The target is an XRE family transcriptional regulator from Micromonospora.

Target sequence: MPDQTVAGMALANLIEERRRQLSNPSYRAIAESGGLKSHMTVYNLATKPLKAMPEAGTLEGLARGLDLDLAIVTRAAQSACGYHVWERPLPDNPTKQMIIANIEDLEPHELDAVATVVQAYLRSRK

Starting nanobody, numbered sequentially along the chain: QVQLVESGGGLVQAGDSLRLSCAASGRLSGIEALGWFRQAPGKERERVASIDLLINFTDYADSVKGRFTISRDNAKRTLYLQMNTLKPEDTAVYYCAAKSKSYRTYWGQGTQVTVSS

The two are predicted to dock like this:
Amino acid sequence: MPDQTVAGMALANLIEERRRQLSNPSYRAIAESGGLKSHMTVYNLATKPLKAMPEAGTLEGLARGLDLDLAIVTRAAQSACGYHVWERPLPDNPTKQMIIANIEDLEPHELDAVATVVQAYLRSRK
Amino acid sequence: QVQLVESGGGLVQAGDSLRLSCAASGRLSGIEALGWFRQAPGKERERVASIDLLINFTDYADSVKGRFTISRDNAKRTLYLQMNTLKPEDTAVYYCAAKSKSYRTYWGQGTQVTVSS
């Protein structure tokens, strides 16, 4: 088993934990289900420290093969590459930063009102 | 709002163990990571141990690997740091921290750990 506490192993840990949840599909089965060209890609990601971010297609294929949200797979890869959750950069838009920073202070009915406004704008784009 | 209160610090001898506790209260549903940080006099605060709750991943600073263990009890809303084989270099104020999905970090007041040789 890979050392689950090594920072570069965050993606490997995610893959192996998900394999257990899925009743241990082979790396070949995961690669085929995800549309990845080689099961060795899955094997290396599951067993070795990650040194650099994988290509987007690799992350997408891994997410499909493991039936995980791409965002979860991407976060684990970022963590393994040293983009730690505690050091995640704020969005570069100051208005967005202000909104995000204050969401936790809103009461549930205030959140509902904000969500309604956001949904209205998103709907109007179509 | 999240409130964090640390306890369990003290003065110990090198080689001793201590267990720190962090009681959490308030709105915890948006928290995506929990951690222990420390700050020695004249040094910057450093991450000691962390749990990424979204990907279920635990990691440690190299200086504490094999000696410290982070754990939690969700029923008690408590985060722990078991510190074994303490060294004088572990002397610091230890802070419990929680990271929100909204980028906000909540800090406890800190608890002093002093390790004499």

Every structure and binding effect described here is a computational prediction rather than a measurement.

The first design puts p.Ser29Phe into the binder's CDR1, and predicted binding is essentially unchanged. Neither the serine nor the phenylalanine holds a lasting contact with the target, so the added ring appears to bring little here. The starting sequence remains the working design.

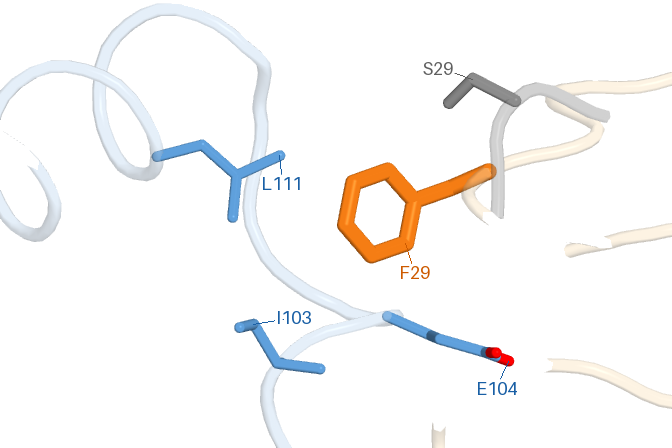
Binder p.Ser29Phe near target Ile103, Glu104 and Leu111, with the old binder overlaid on the new pose, the old side chain gray, the new one orange and target residues blue. Here and below, any dashes link polar atoms that lie close in one sampled model; some don't hold up in repeat predictions, and the text doesn't count them.

Combining p.Asp52His, p.Phe57Ile and p.Asp59Glu in CDR2 with p.Tyr103Phe in CDR3 is computed to be strongly unfavorable. In the working design, Asp52 forms a salt bridge with target Arg75, Phe57 rests against the target's N-terminal segment, Asp59 hydrogen-bonds to target His84, and Tyr103 lies along target Arg88 to Pro91. Losing a negative charge and an aromatic ring could both matter, but the variant cannot be placed reliably and no mutation can be singled out.

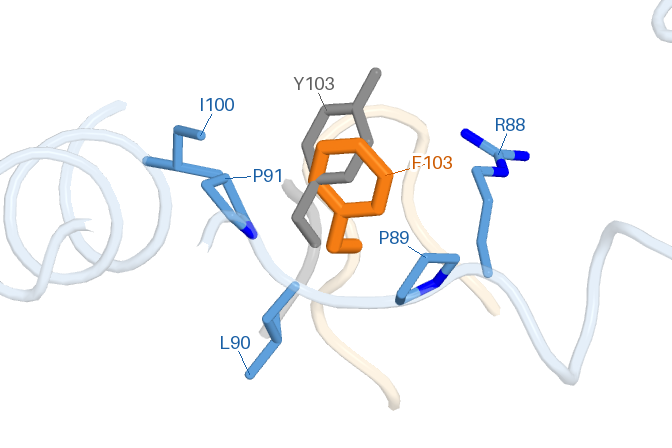
Binder p.Tyr103Phe beside target Arg88, Pro89, Leu90, Pro91 and Ile100.

With p.Ser100Tyr alone in CDR3, predicted binding is much weaker. The binder's serine hydrogen-bonds to Glu104 on a target helix, while the tyrosine variant has no dependable binding mode. Tyrosine also offers a hydroxyl, but at the far end of a bulky ring, probably too far out to make the same bond.

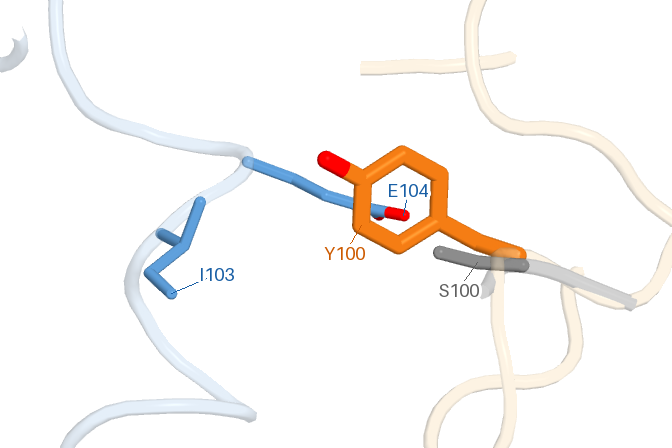
Binder p.Ser100Tyr, overlaid on the earlier pose, with target Ile103 and Glu104.

The CDR1 mutation p.Ala33Ser is inferior by the score. Alanine sits against Val85 and Trp86 in a target loop. Serine keeps the Trp86 contact and adds a hydrogen bond to it, but loses Val85. Meanwhile, binder Ser50 gives up its own hydrogen bond to Trp86, and binder Arg47 loses its salt bridge with target Glu87. The new hydroxyl seems to trade one bond for another while unsettling its neighbors.

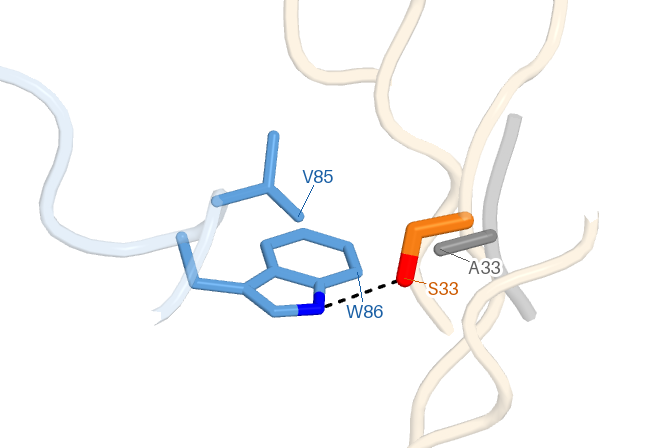
Binder p.Ala33Ser with target Val85 and Trp86.

At the same position, p.Ala33Met is predicted to be damaging, and the resulting complex is too uncertain to read contacts from. Methionine is nonpolar like alanine but much longer. Taken with the serine result, this suggests that the space beside target Val85 and Trp86 suits something both small and nonpolar, so Ala33 stays.

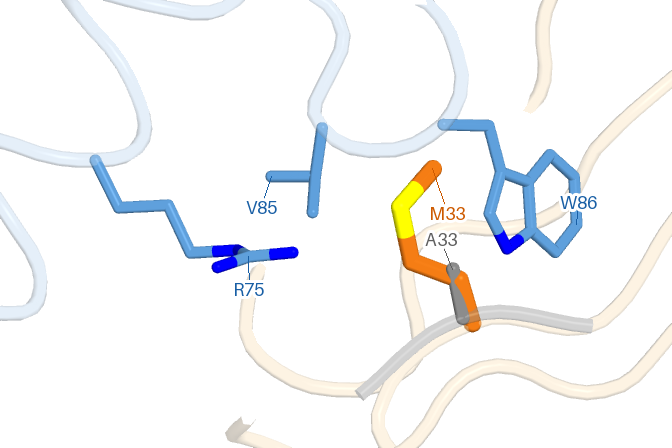
Binder p.Ala33Met with target Arg75, Val85 and Trp86.

A design carrying p.Glu32Leu, p.Ser50Asp, p.Ile55Tyr and p.Ser100Gly is far inferior by the score, with no credible placement on the target. Leucine cannot reproduce the salt bridges from binder Glu32 to target Arg75 and Arg88, and glycine has no hydroxyl for target Glu104. The other mutations put a charge next to target Trp86 and a large ring where isoleucine meets target Arg75 and Ala76. Any of these could contribute.

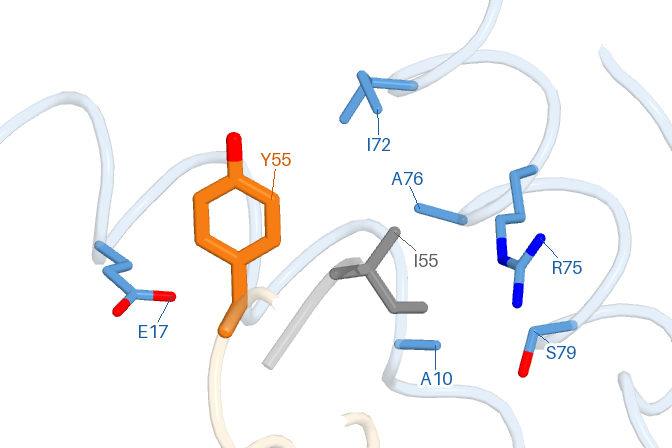
Binder p.Ile55Tyr, overlaid on the earlier pose, with target residues including Ile72, Arg75, Ala76 and Ser79.

Reversing a charge in CDR2 with p.Asp59Lys is computed to be favorable. Aspartate hydrogen-bonds to target His84. Lysine still lies against that histidine, but also hydrogen-bonds to the side chain of target Ser79 and the backbone of Ser79 and Tyr83. Its long reach and amino group suit backbone carbonyls where a helix gives way to a loop, which may explain the gain.

Nearby, binder Arg47 picks up a hydrogen bond to target His84 and binder Ser50 settles against target Trp86, although binder Ala33 loses touch with target Val85. This becomes the working design.

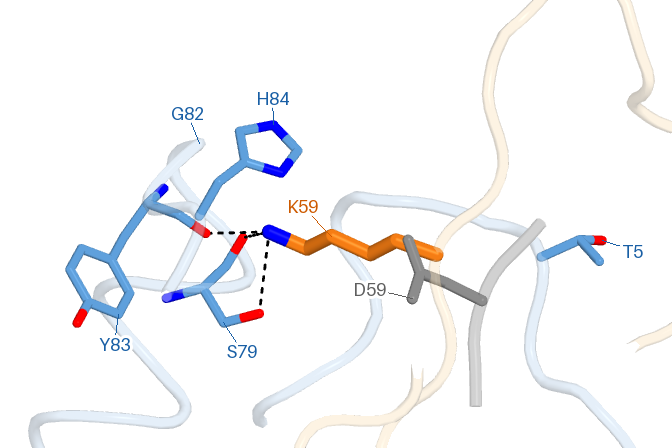
Binder p.Asp59Lys with target Thr5, Ser79, Gly82, Tyr83 and His84.

On that background, p.Ile55Met in CDR2 makes predicted binding much weaker. Isoleucine nestles against Arg75 and Ala76 on a target helix, whereas the methionine variant finds no convincing orientation. Both residues are hydrophobic, so shape is the likelier issue: a compact, branched side chain may fit this surface better than a long, flexible one.

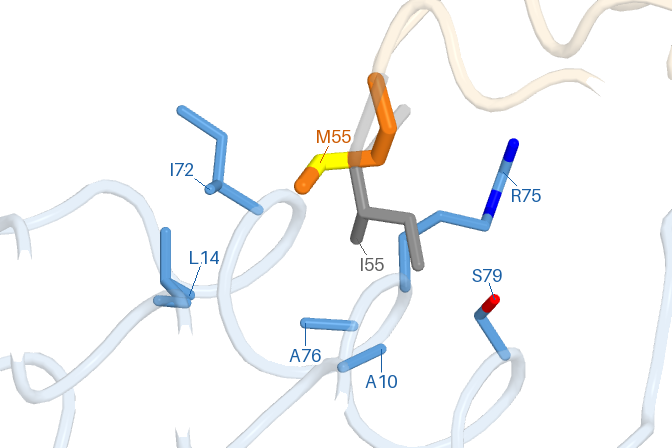
Binder p.Ile55Met with target residues including Leu14, Ile72, Arg75 and Ala76.

Together, p.Leu34Arg, p.Leu54Ile, p.Asn56Ser and p.Tyr103Gln are predicted to be severely damaging. Beforehand, Leu34 only grazes target Trp86, Leu54 contacts target Ile72 and Arg75, Asn56 hydrogen-bonds to target Glu17, and Tyr103 covers target Leu90, Pro91 and Ile100. Position 34 usually points into a nanobody's core, where arginine would be costly, and glutamine lacks tyrosine's flat face. Without a trustworthy complex, these remain possibilities.

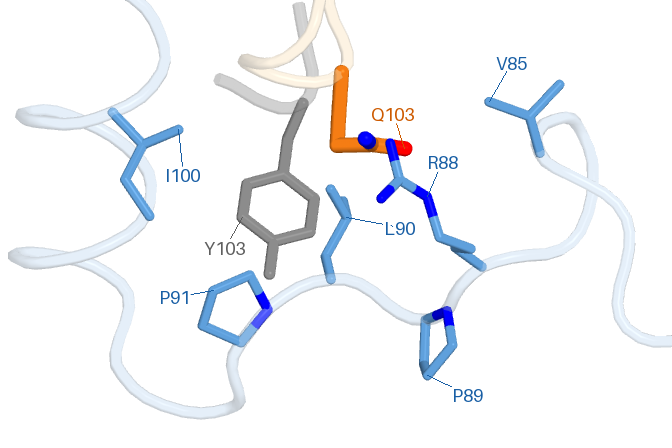
Binder p.Tyr103Gln with target Val85, Arg88 to Pro91 and Ile100.

Predicted binding is also far weaker with p.Asp52Asn, p.Thr58Ala, p.Ser102Asn and p.Thr105Glu, and the binder's position is unresolved. The original threonines only brush target Gln4 and Trp86, while Ser102 hydrogen-bonds to the backbone of target Ile100. Asparagine at 52 keeps aspartate's shape but drops the charge that pairs with target Arg75. That is a plausible cause, though this design does not isolate it.

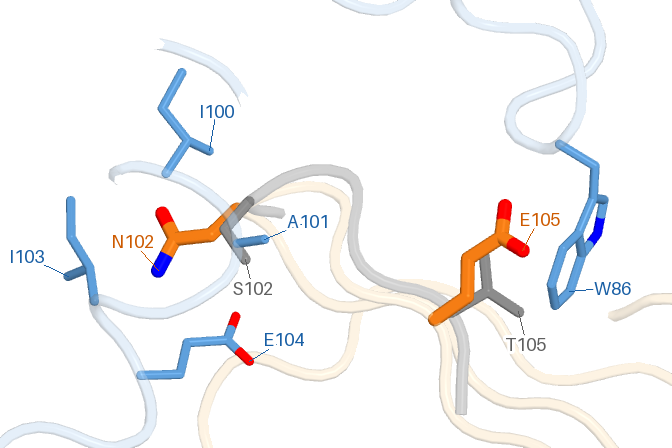
Binder p.Thr105Glu and p.Ser102Asn, overlaid on the earlier pose, with target residues including Trp86, Ile100 and Glu104.

The set p.Arg27Lys, p.Asp52Ser, p.Asn56Arg and p.Phe57Arg is computed to be highly unfavorable. Binder Arg27 is marginal to the working design's interface, but the other mutations remove the salt bridge to target Arg75, replace the hydrogen-bond partner of target Glu17, and swap out the ring covering target Ala7, Met9 and Ala10. No reliable complex emerges. Arginine seems a poor match for that nonpolar patch, and a more positive CDR2 may sit badly near target Arg75.

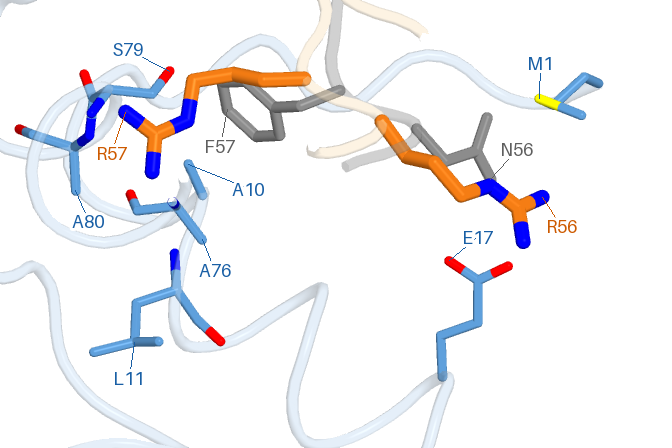
Binder p.Phe57Arg and p.Asn56Arg, overlaid on the earlier pose, with target residues including Ala10, Leu11, Glu17 and Ala76.

By itself, p.Leu54Ile in CDR2 is predicted to be advantageous. Leucine touches target Ile72 and Arg75, while isoleucine keeps only Arg75, and binder Lys59 gains a contact with target Ala7. These small shifts do not clearly explain the improvement. The same mutation was part of an unfavorable combination earlier, which shows how a group can mask a useful change. Ile54 joins Lys59 in the working design.

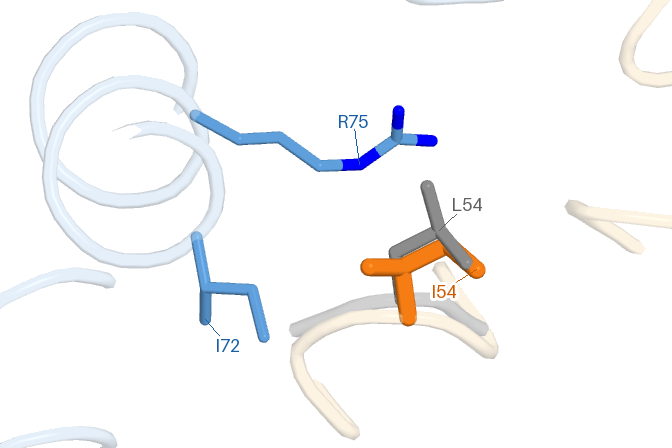
Binder p.Leu54Ile with target Ile72 and Arg75.

Introducing p.Ala33Val, p.Gly35Phe, p.Phe57Thr and p.Tyr103Val gives much weaker predicted binding and no well-defined complex. Ala33 and, more loosely, Gly35 adjoin target Trp86, so enlarging both may crowd it. At the same time, the rings facing the target's N-terminal segment and its Arg88 to Leu90 stretch shrink to side chains that would cover less surface. Their separate effects are unknown.

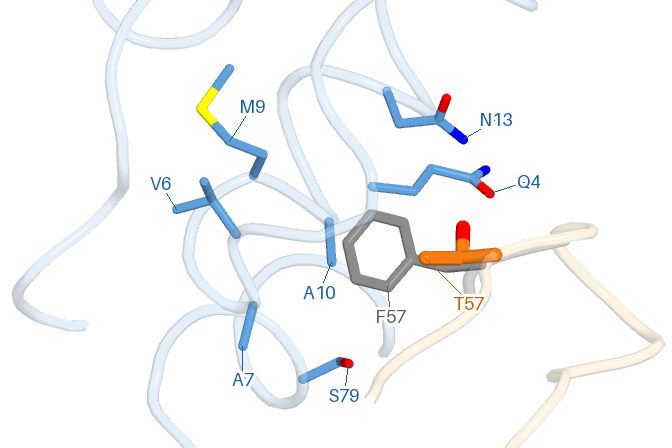
Binder p.Phe57Thr, overlaid on the earlier pose, with target residues including Gln4, Ala7, Met9, Ala10 and Asn13.

Made on the current working design, p.Ser100Tyr is far inferior by the score. The serine still hydrogen-bonds to target Glu104, and the tyrosine variant again cannot be positioned with confidence. Seeing this on two backgrounds strengthens the inference that a large ring does not fit here.

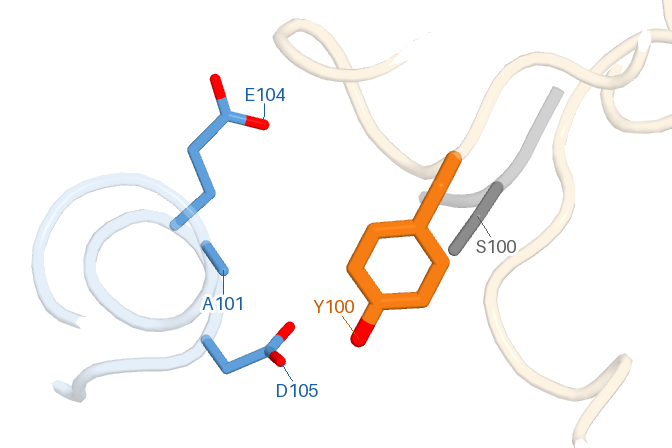
Binder p.Ser100Tyr with target Ala101, Glu104 and Asp105.

The combination of p.Gly35Tyr, p.Asn56Tyr, p.Lys101Glu and p.Tyr103Leu is predicted to be very damaging, leaving the binding mode uncertain. It adds bulk beside target Trp86, replaces the amide that hydrogen-bonds to target Glu17, and removes the ring lying along target Pro89 and Leu90. Binder Lys101 bonds to target Arg88 through its backbone, which glutamate could in principle preserve, though it brings negative charge to a CDR3 that faces target Glu104 and Asp105. Again, no single cause can be assigned.

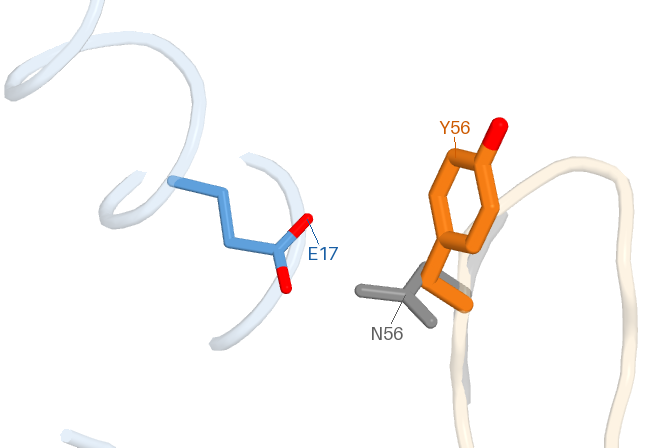
Binder p.Asn56Tyr, overlaid on the earlier pose, with target Glu17.

With p.Ser29Phe, p.Thr58Asn, p.Lys101Leu and p.Ser102Met, predicted binding is stronger. Phe29 now rests against target Glu104 and Leu111, where serine made no persistent contact. Asn58 hydrogen-bonds to target Gln4 through both backbone and side chain, replacing threonine's glancing touch. Leu101 retains the backbone bond to target Arg88. Met102 gives up serine's hydrogen bond to target Glu104 but lies against both Ile103 and Glu104, and binder Arg104 also gains contact with that glutamate.

Phe29 and Met102 may together form a nonpolar cover over this part of the target. However, p.Ser29Phe alone was neutral on the starting sequence, so the credit belongs to the set, and all four mutations are kept.

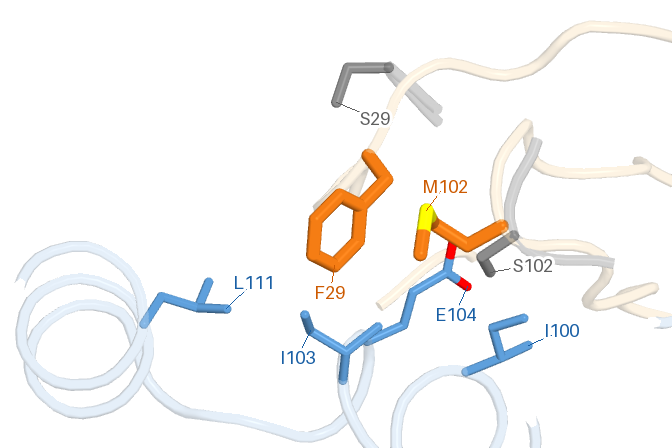
Binder p.Ser102Met and p.Ser29Phe with target Ile100, Ile103, Glu104 and Leu111.

This is the best design overall, with a confidently modelled interface and much stronger predicted binding than the start. It carries p.Ser29Phe, p.Leu54Ile, p.Thr58Asn, p.Asp59Lys, p.Lys101Leu and p.Ser102Met.

Final sequence: QVQLVESGGGLVQAGDSLRLSCAASGRLFGIEALGWFRQAPGKERERVASIDLIINFNKYADSVKGRFTISRDNAKRTLYLQMNTLKPEDTAVYYCAAKSLMYRTYWGQGTQVTVSS

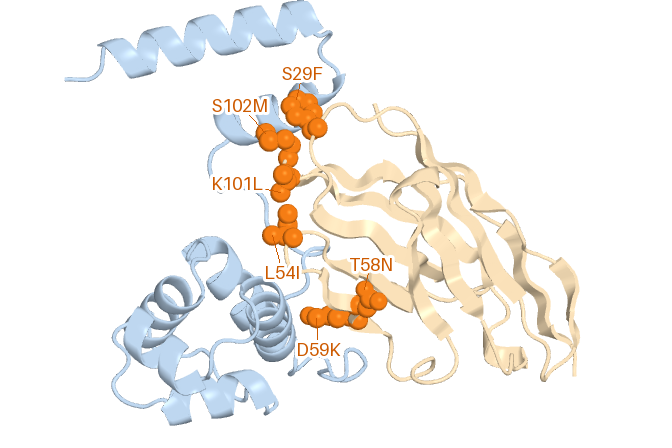
The whole final complex, with the target pale blue, the binder pale orange and side chains that differ from the start as orange spheres.

The predictions favor a binder that surrounds target Trp86, using a small nonpolar Ala33 alongside Phe37, Arg47 and Ser50. Near target Arg75, they favor branched isoleucines at binder positions 54 and 55, and at 59 a lysine that reaches target Ser79 and Tyr83. Binder Ser100 supplies a short hydrogen-bond donor for target Glu104. These preferences at 33, 54, 55, 59 and 100 have the support of single mutations.

Other features rest on modelled contacts and grouped mutations. Acidic binder residues at 32 and 52 pair with target Arg75, and Glu32 also with Arg88. Aromatic rings at binder 57 and 103 cover the target's N-terminal segment and its Arg88 to Pro91 loop, while binder asparagines at 56 and 58 bond to target Glu17 and Gln4. Nonpolar side chains at binder 29 and 102 appear welcome around target Ile103 and Leu111.

The predictions argue against serine or methionine at binder position 33, methionine at 55 and tyrosine at 100. More tentatively, they discourage adding bulk at 35, removing the acids at 32 and 52, or replacing Phe57 and Tyr103.